Target, an actinomycete N-acetyltransferase: MSPSTFSTARLDAEPLTPDHATEAFDVLNSIELHRYIGGEPLTHEALTARYARLSAGSPADVSDVWANWLLRERVSGHLIGTVQATISVDQGSAAIAWVVGVEFQRRGFASEAARGLVEWLSTHGIARLEAYIHPENLGSNGVAQALGLERTGLFEDGEEIWRSPGFTAAA

Starting binder, a nanobody numbered sequentially along its chain: QVQLQESGGGLVQPGGSLRLSCAASGSSLRRYTLGWYRQAPGKQRELVAAISSSGRTNYADSVKGRFTISRDNAKNTVYLQMNSLKPEDTAVYYCTAIRPRRQQFYWGQGTQVTVSS

Co-folded model of the target and the binder:
């Protein structure tokens, strides 16, 4: 299983390649975006190295599938963000995430992209979803709620785990 | 940010044993897949052993039966017990912490293991 292109009303989701790093640097590598997702903005060289690693797929010691997309707005041709899935094929589950550049926020792009990702996952047999979101990140909490995920009250490293209904209902 | 520090490397004779440790700071390791990679001179870095957050282990064929990975979440530490060491085990050993669901990965700076008579 590997990522493939998908589209939404305004966006084309392109599977991540190393060549995306230059465009992504100007849009996604700001201190403001890292406020709730942790870490610090990477240098251009570090981001390029990260994209080279991610485009190679999951590490040998990880059985999950790592899937990443860059989001391109069709009208402008600009990259505006990314979506990510960490997929457990055996369990039919995925952890999902989304990031939209500061200048593109509050235009519904994050919700639109996240729904497109959920649809892509569903067509590949993945219906059990989770997301890890800082409780003060109101924008991302709103996206998770719009996707139909529910707060679990469980936390990991300061982030609350949101899950699709019935996520833990295993036989 | 997770910061990883390896220890326990050194010089050992063939047939000997070493125990590598890797302590983490900055965050709890309990949800991470932990691992050891090694890199011999002139070769690519290769996976040696991994242990998932649930405790499932995976080993390179060249070390099965000789090496054991373990973790102690209370001490925020991962270990590699290396027995029956051979000259071909000579390498810099790197500890890793990978959070698969967030695609985060961290490396230590490495510790030298030399197996020589």

The site spans the target's Pro59 loop, a sheet bearing Trp66, Thr86 and Tyr132, and an acidic patch of Glu156, Asp157 and Glu159. All structures and effects come from computed predictions and may not reflect real binding.

## Candidate 1

Problem: Is Thr33Ile, in CDR1, predicted to strengthen or weaken binding?

Solution: Predicted to strengthen it, so it becomes the running best. Threonine rests against target Asp61, while isoleucine only grazes Asp61 and Val62. A greasier side chain may suit this loop, though such light contacts explain little.

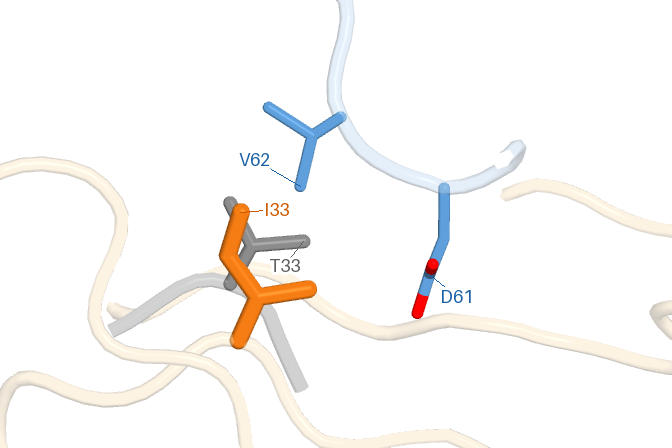
Thr33Ile near target Asp61 and Val62, with the old side chain gray, the new orange and target residues blue. The close-ups each come from a single predicted structure, whose polar contacts are dashed; the description keeps to bonds found in a majority of the models.

## Candidate 2

Problem: Would Ala50Trp+Phe105Tyr be worth keeping?

Solution: Yes, predicted binding improves, and both swaps carry forward. The pose shifts. In CDR2, alanine touches target Asp61, whereas tryptophan lies against Pro59 and Ala60, a plausible nonpolar match. In CDR3, the ring at 105 keeps target Arg53 and trades Pro59 for Trp66. Neither swap can be credited alone.

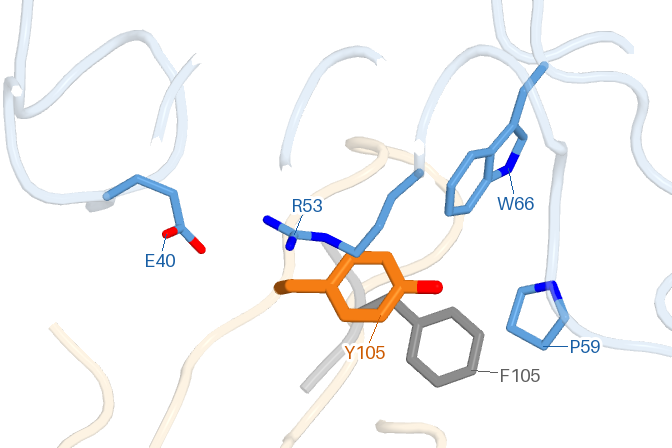
Phe105Tyr with target Arg53, Pro59 and Trp66.

## Candidate 3

Problem: Classify Tyr32Lys+Arg56Ile as affinity-enhancing, affinity-reducing or neutral.

Solution: Affinity-enhancing in the prediction, and the pair joins the running best. CDR1's hydrogen bond from Tyr32 to target Asp157 becomes a salt bridge, while CDR2 position 56 loses a faint touch on target Asp61. Charge pairing may help, but the swaps are not separated.

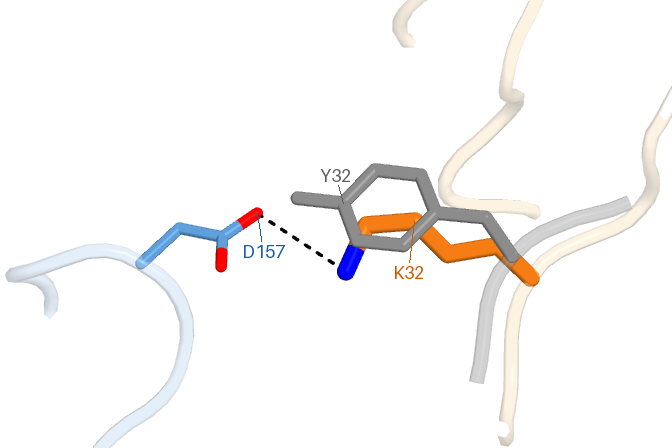
Tyr32Lys beside target Asp157.

## Candidate 4

Problem: With Ser54Arg+Arg101Lys, should we expect the binder to improve?

Solution: No, expect no meaningful change, so the running best stands. CDR2 position 54 has no lasting contact either way. In CDR3, Lys101 loses arginine's salt bridge to target Glu130 but keeps its contacts with Asp64, Thr86, Ala95 and Tyr132.

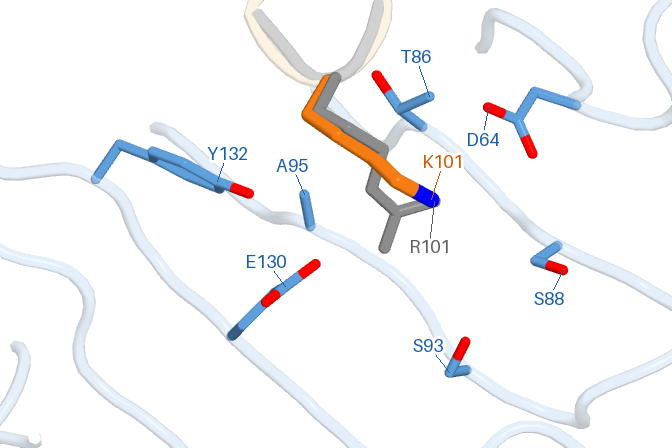
Arg101Lys among target Asp64, Thr86, Glu130 and Tyr132.

## Candidate 5

Problem: Is Arg101Lys alone harmful or helpful?

Solution: Neither, by prediction, and it is not adopted. The salt bridges to target Asp64 and Glu130 both vanish, so they seem dispensable. The backbone hydrogen bond to Thr86 and the packing against Ala95 and Tyr132 remain.

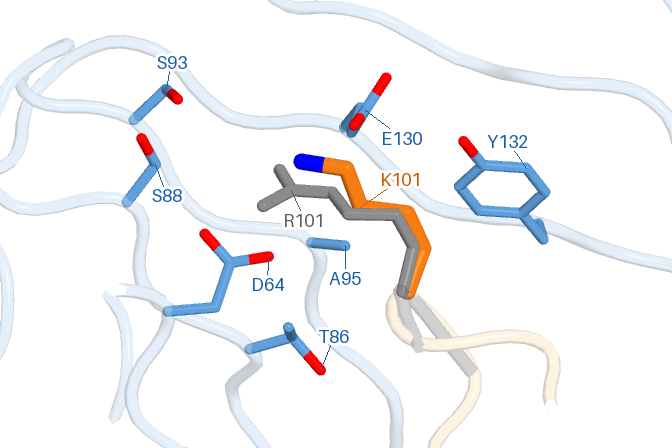
Arg101Lys with target Thr86, Ala95 and Tyr132.

## Candidate 6

Problem: Does Arg99Gly+Tyr106Trp, in CDR3, make this a weaker binder?

Solution: Yes, much weaker in the model, so it is rejected. Arg99 forms salt bridges with target Glu156, Asp157 and Glu159 and hydrogen-bonds to the Glu156 backbone, and glycine replaces none of this. Trp106 loses tyrosine's hydrogen bond to target Asp157, and the pose shifts. Releasing the acidic patch probably explains the drop.

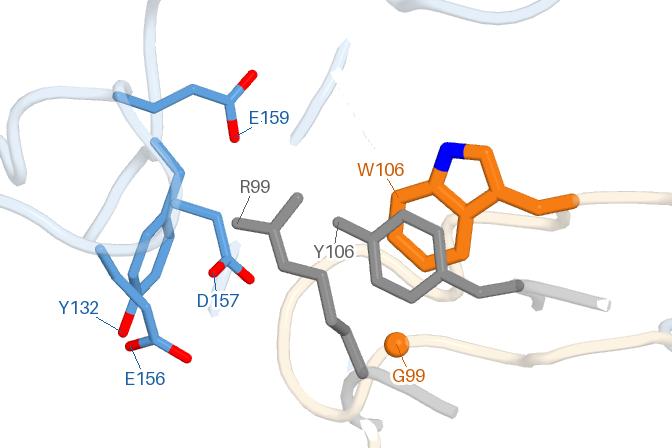
Arg99Gly+Tyr106Trp near target Glu156, Asp157 and Glu159.

## Candidate 7

Problem: Is Arg99Leu+Arg101Ser predicted to strengthen or weaken binding?

Solution: Predicted to weaken it greatly, and it is discarded. Uncharged Leu99 makes no lasting contact with the acidic patch. Of Arg101's partners, the short serine keeps only target Tyr132, and the pose moves. Either loss could be responsible.

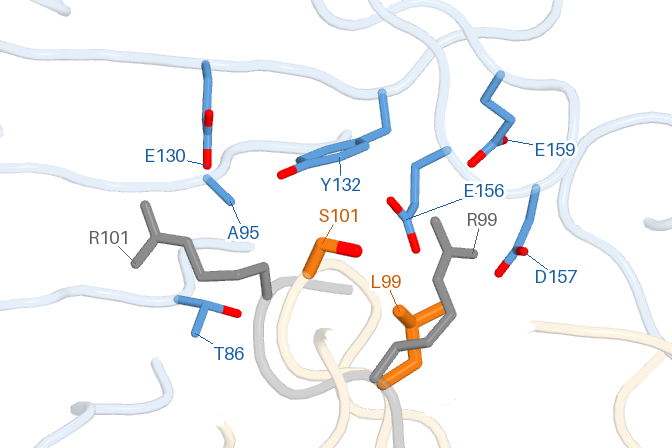
Arg99Leu+Arg101Ser with target Tyr132, Glu156 and Asp157.

## Candidate 8

Problem: Would Pro100Met+Arg102Tyr, in CDR3, be worth keeping?

Solution: No, predicted binding declines sharply. Met100 lies against target Asp64 and Trp66, but the backbone hydrogen bond moves from Trp66 to Thr86. Tyr102 gains contacts with target Gln84 and Ala97 while losing arginine's salt bridge to Glu159. Binder Arg99 also lets go of its bridge to target Glu156. Perhaps lost proline rigidity or added bulk distorts the loop.

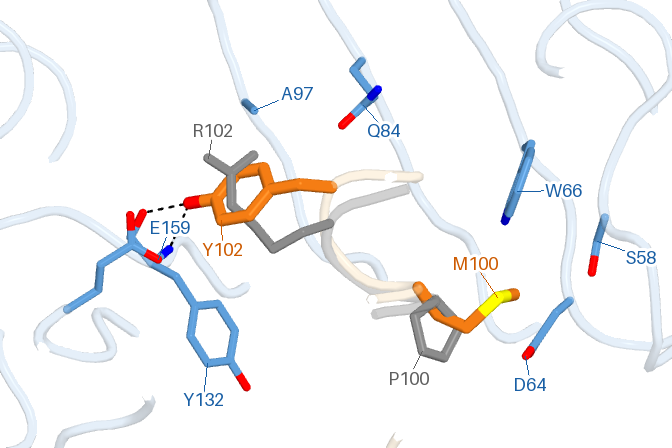
Pro100Met+Arg102Tyr with target Asp64, Trp66, Tyr132 and Glu159.

## Candidate 9

Problem: Classify Trp50Val+Tyr105Asp as affinity-enhancing, affinity-reducing or neutral.

Solution: Strongly affinity-reducing, as modelled, and not retained. Valine loses tryptophan's hold on target Pro59 and Ala60, and aspartate loses tyrosine's on Arg53 and Trp66. Despite its opposite charge, Asp105 does not pair with Arg53. Broad rings probably cover these surfaces better.

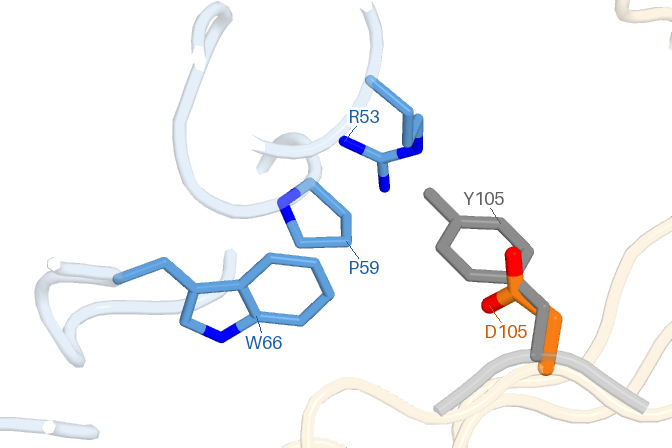
Tyr105Asp near target Arg53, Pro59 and Trp66.

## Candidate 10

Problem: With Arg31Thr, in CDR1, should we expect the binder to improve?

Solution: No, expect about the same binding, so arginine stays. In the running best it has no stable partner, and threonine merely brushes target Glu156.

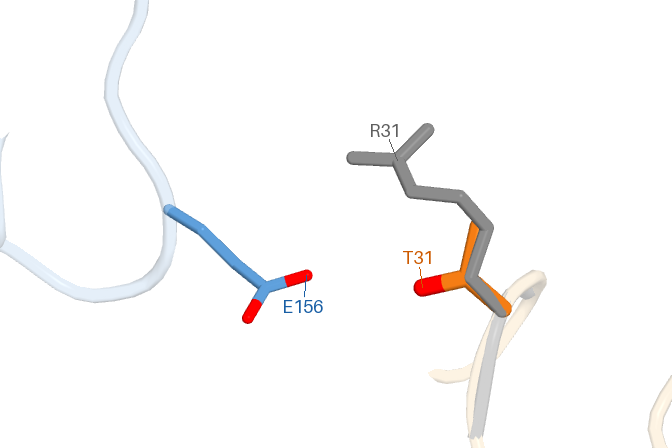
Arg31Thr beside target Glu156.

## Candidate 11

Problem: Is Ser54Arg alone harmful or helpful?

Solution: Neither, the prediction suggests, and serine stays. Neither side chain engages the target, so the added charge apparently has nothing to pair with.

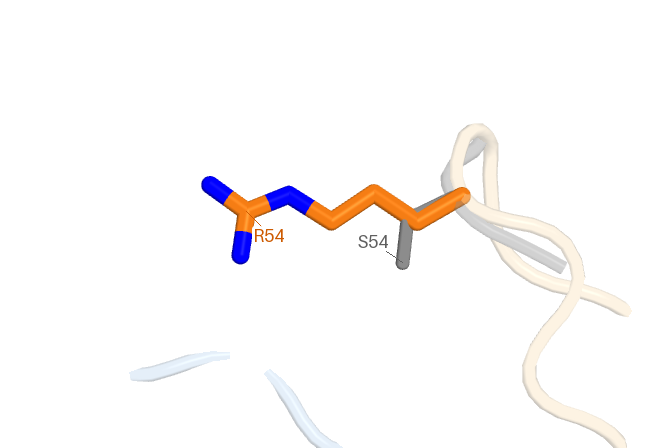
Ser54Arg, with no target residue near enough to draw.

## Candidate 12

Problem: Does Arg99Leu+Tyr106Arg make this a weaker binder?

Solution: Yes, far weaker by prediction, and it is dropped. Leu99 only skims target Asp157, giving up arginine's network. Arg106 turns tyrosine's hydrogen bond to Asp157 into a salt bridge, but binder Lys32 loses its own. A nearby positive charge seemingly cannot replace Arg99.

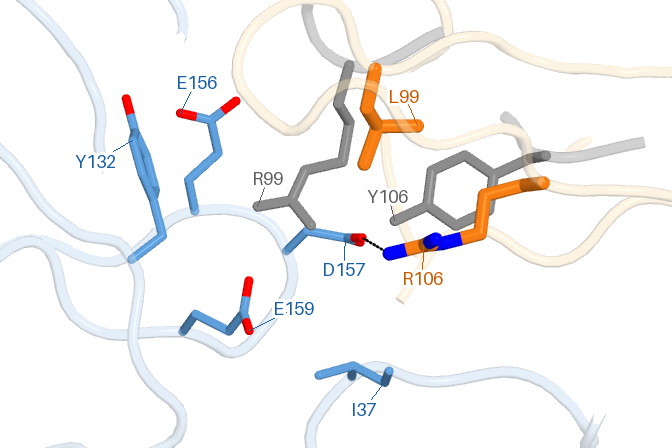
Arg99Leu+Tyr106Arg at target Glu156, Asp157 and Glu159.

## Candidate 13

Problem: Is Arg99Gly+Arg102Ile predicted to strengthen or weaken binding?

Solution: Predicted to weaken it severely, so it is set aside. No reliable bound arrangement emerges, leaving the new contacts unknown. Both arginines pair with target Glu159 in the running best, and removing them plausibly frees CDR3 from the acidic patch.

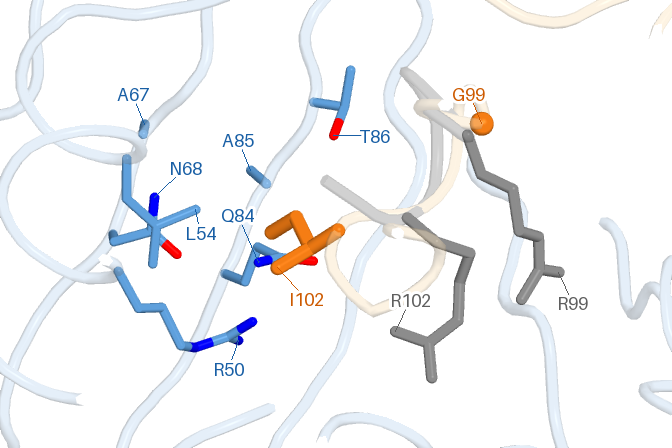
Arg99Gly+Arg102Ile laid onto the earlier pose, with target Gln84, Ala85 and Thr86.

## Candidate 14

Problem: Would Ile98Met+Tyr106Gln, in CDR3, be worth keeping?

Solution: No, predicted binding declines. Methionine keeps isoleucine's contacts with target Pro59 and Trp66, and glutamine keeps the hydrogen bond to Asp157. Binder Ile33 and Trp50 slip off target Ala60, but the contacts give no clear cause.

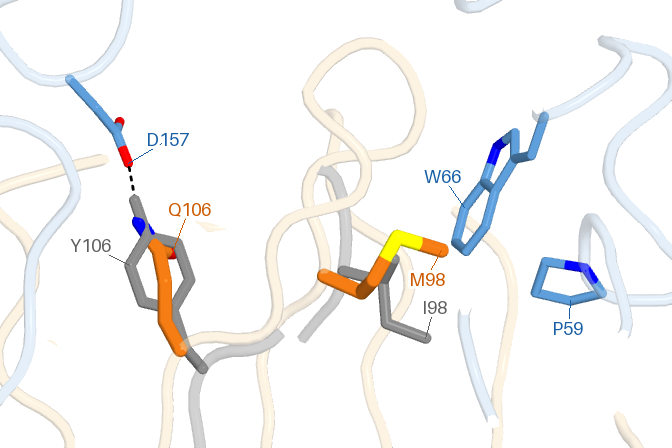
Ile98Met+Tyr106Gln with target Pro59, Trp66 and Asp157.

## Candidate 15

Problem: Classify Arg101Lys+Arg102Ala as affinity-enhancing, affinity-reducing or neutral.

Solution: Predicted neutral, leaving the running best unchanged. Lys101 still holds target Asp64, Thr86 and Tyr132. Ala102 gives up target Tyr132 and Glu159 and just reaches Gln84. Since Arg101Lys alone is neutral too, the Arg102 side chain appears expendable.

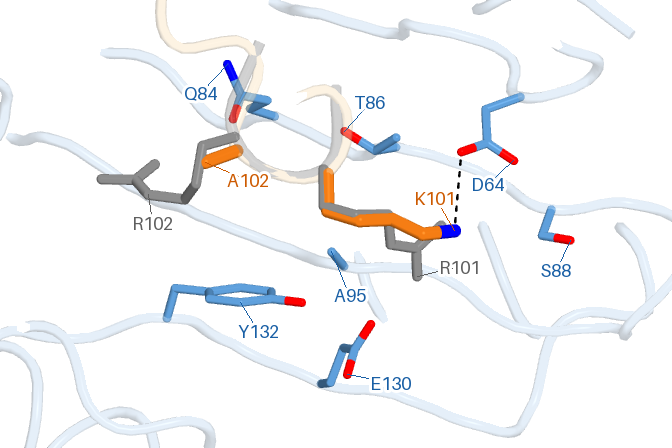
Arg101Lys+Arg102Ala with target Asp64, Gln84, Tyr132 and Glu159.

## Candidate 16

Problem: With Gln103Leu+Tyr105Lys, in CDR3, should we expect the binder to improve?

Solution: No, expect a steep decline, so it is rejected. The model cannot place this variant with confidence. Leucine's side chain cannot reproduce glutamine's hydrogen bonds to target Asn68, Gln84, Ala85 and Thr86. Lysine removes a ring from target Trp66 and may repel Arg53. Either could account for the result.

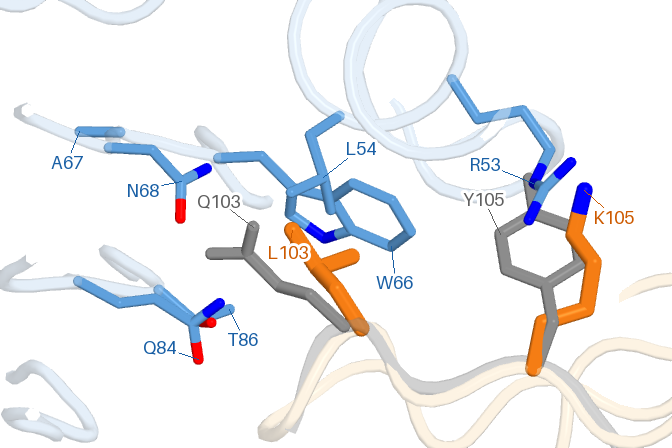
Gln103Leu+Tyr105Lys laid onto the earlier pose, with target Arg53, Trp66, Asn68 and Thr86.

## Candidate 17

Problem: Is Tyr106Arg alone harmful or helpful?

Solution: Neither, as computed, and tyrosine stays. The hydrogen bond to target Asp157 gives way to one with the Ile37 backbone. This tolerance points to Arg99Leu as the main cause of candidate 12's drop.

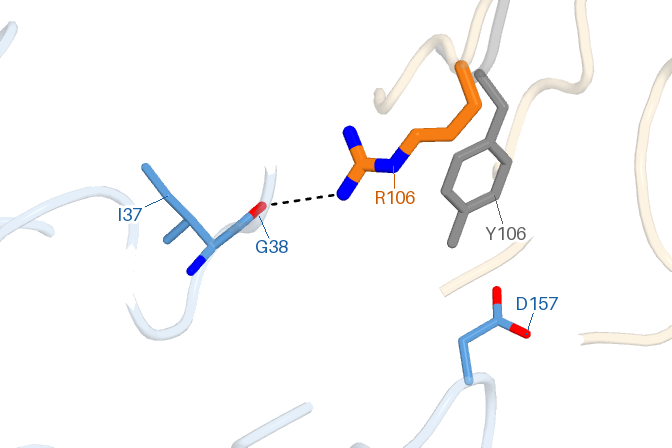
Tyr106Arg with target Ile37, Gly38 and Asp157.

## Candidate 18

Problem: Does Ile98Tyr+Tyr106His make this a weaker binder?

Solution: Yes, predicted to be much weaker, and it is discarded. Tyr98 keeps target Pro59 and Trp66 and adds a hydrogen bond to the latter, while His106 loses Asp157. Binder Arg99 and Pro100 lose hydrogen bonds to target Glu156 and Trp66 respectively, so the larger ring at 98 may displace its neighbors.

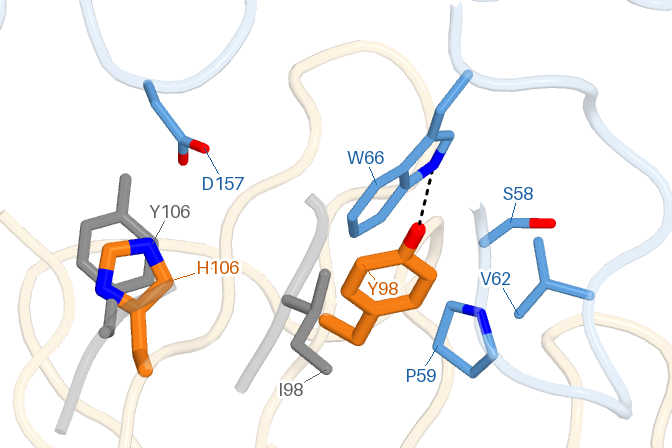
Ile98Tyr+Tyr106His with target Pro59, Trp66 and Asp157.

## What the target wants

The overall best is candidate 3, predicted to bind far better than the start. It carries Tyr32Lys+Thr33Ile+Ala50Trp+Arg56Ile+Phe105Tyr.

Final sequence: QVQLQESGGGLVQPGGSLRLSCAASGSSLRRKILGWYRQAPGKQRELVAWISSSGITNYADSVKGRFTISRDNAKNTVYLQMNSLKPEDTAVYYCTAIRPRRQQYYWGQGTQVTVSS

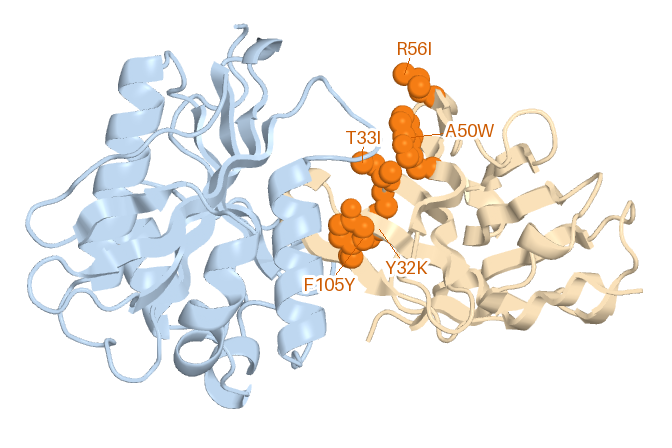
The final complex, with the target pale blue, the binder pale orange and changed side chains as orange spheres.

The predictions favor positive charge facing the target's acidic patch, from binder Lys32 and especially Arg99, whose every replacement accompanies a large loss. They favor nonpolar cover for the target's Pro59 loop and Trp66, from binder Ile33, Trp50, Ile98 and Tyr105. Along the target's sheet, they favor keeping binder Pro100, a long basic residue at 101 and hydrogen-bonding Gln103. Much of this evidence comes from paired swaps, so individual roles remain inferred.

Binder positions 31, 54, 102 and 106 tolerate at least some change without predicted gain. The predictions argue against removing the charge at 99, replacing the rings at 50 and 105 with small or charged residues, and adding bulk at 98 or 100, even when new contacts appear.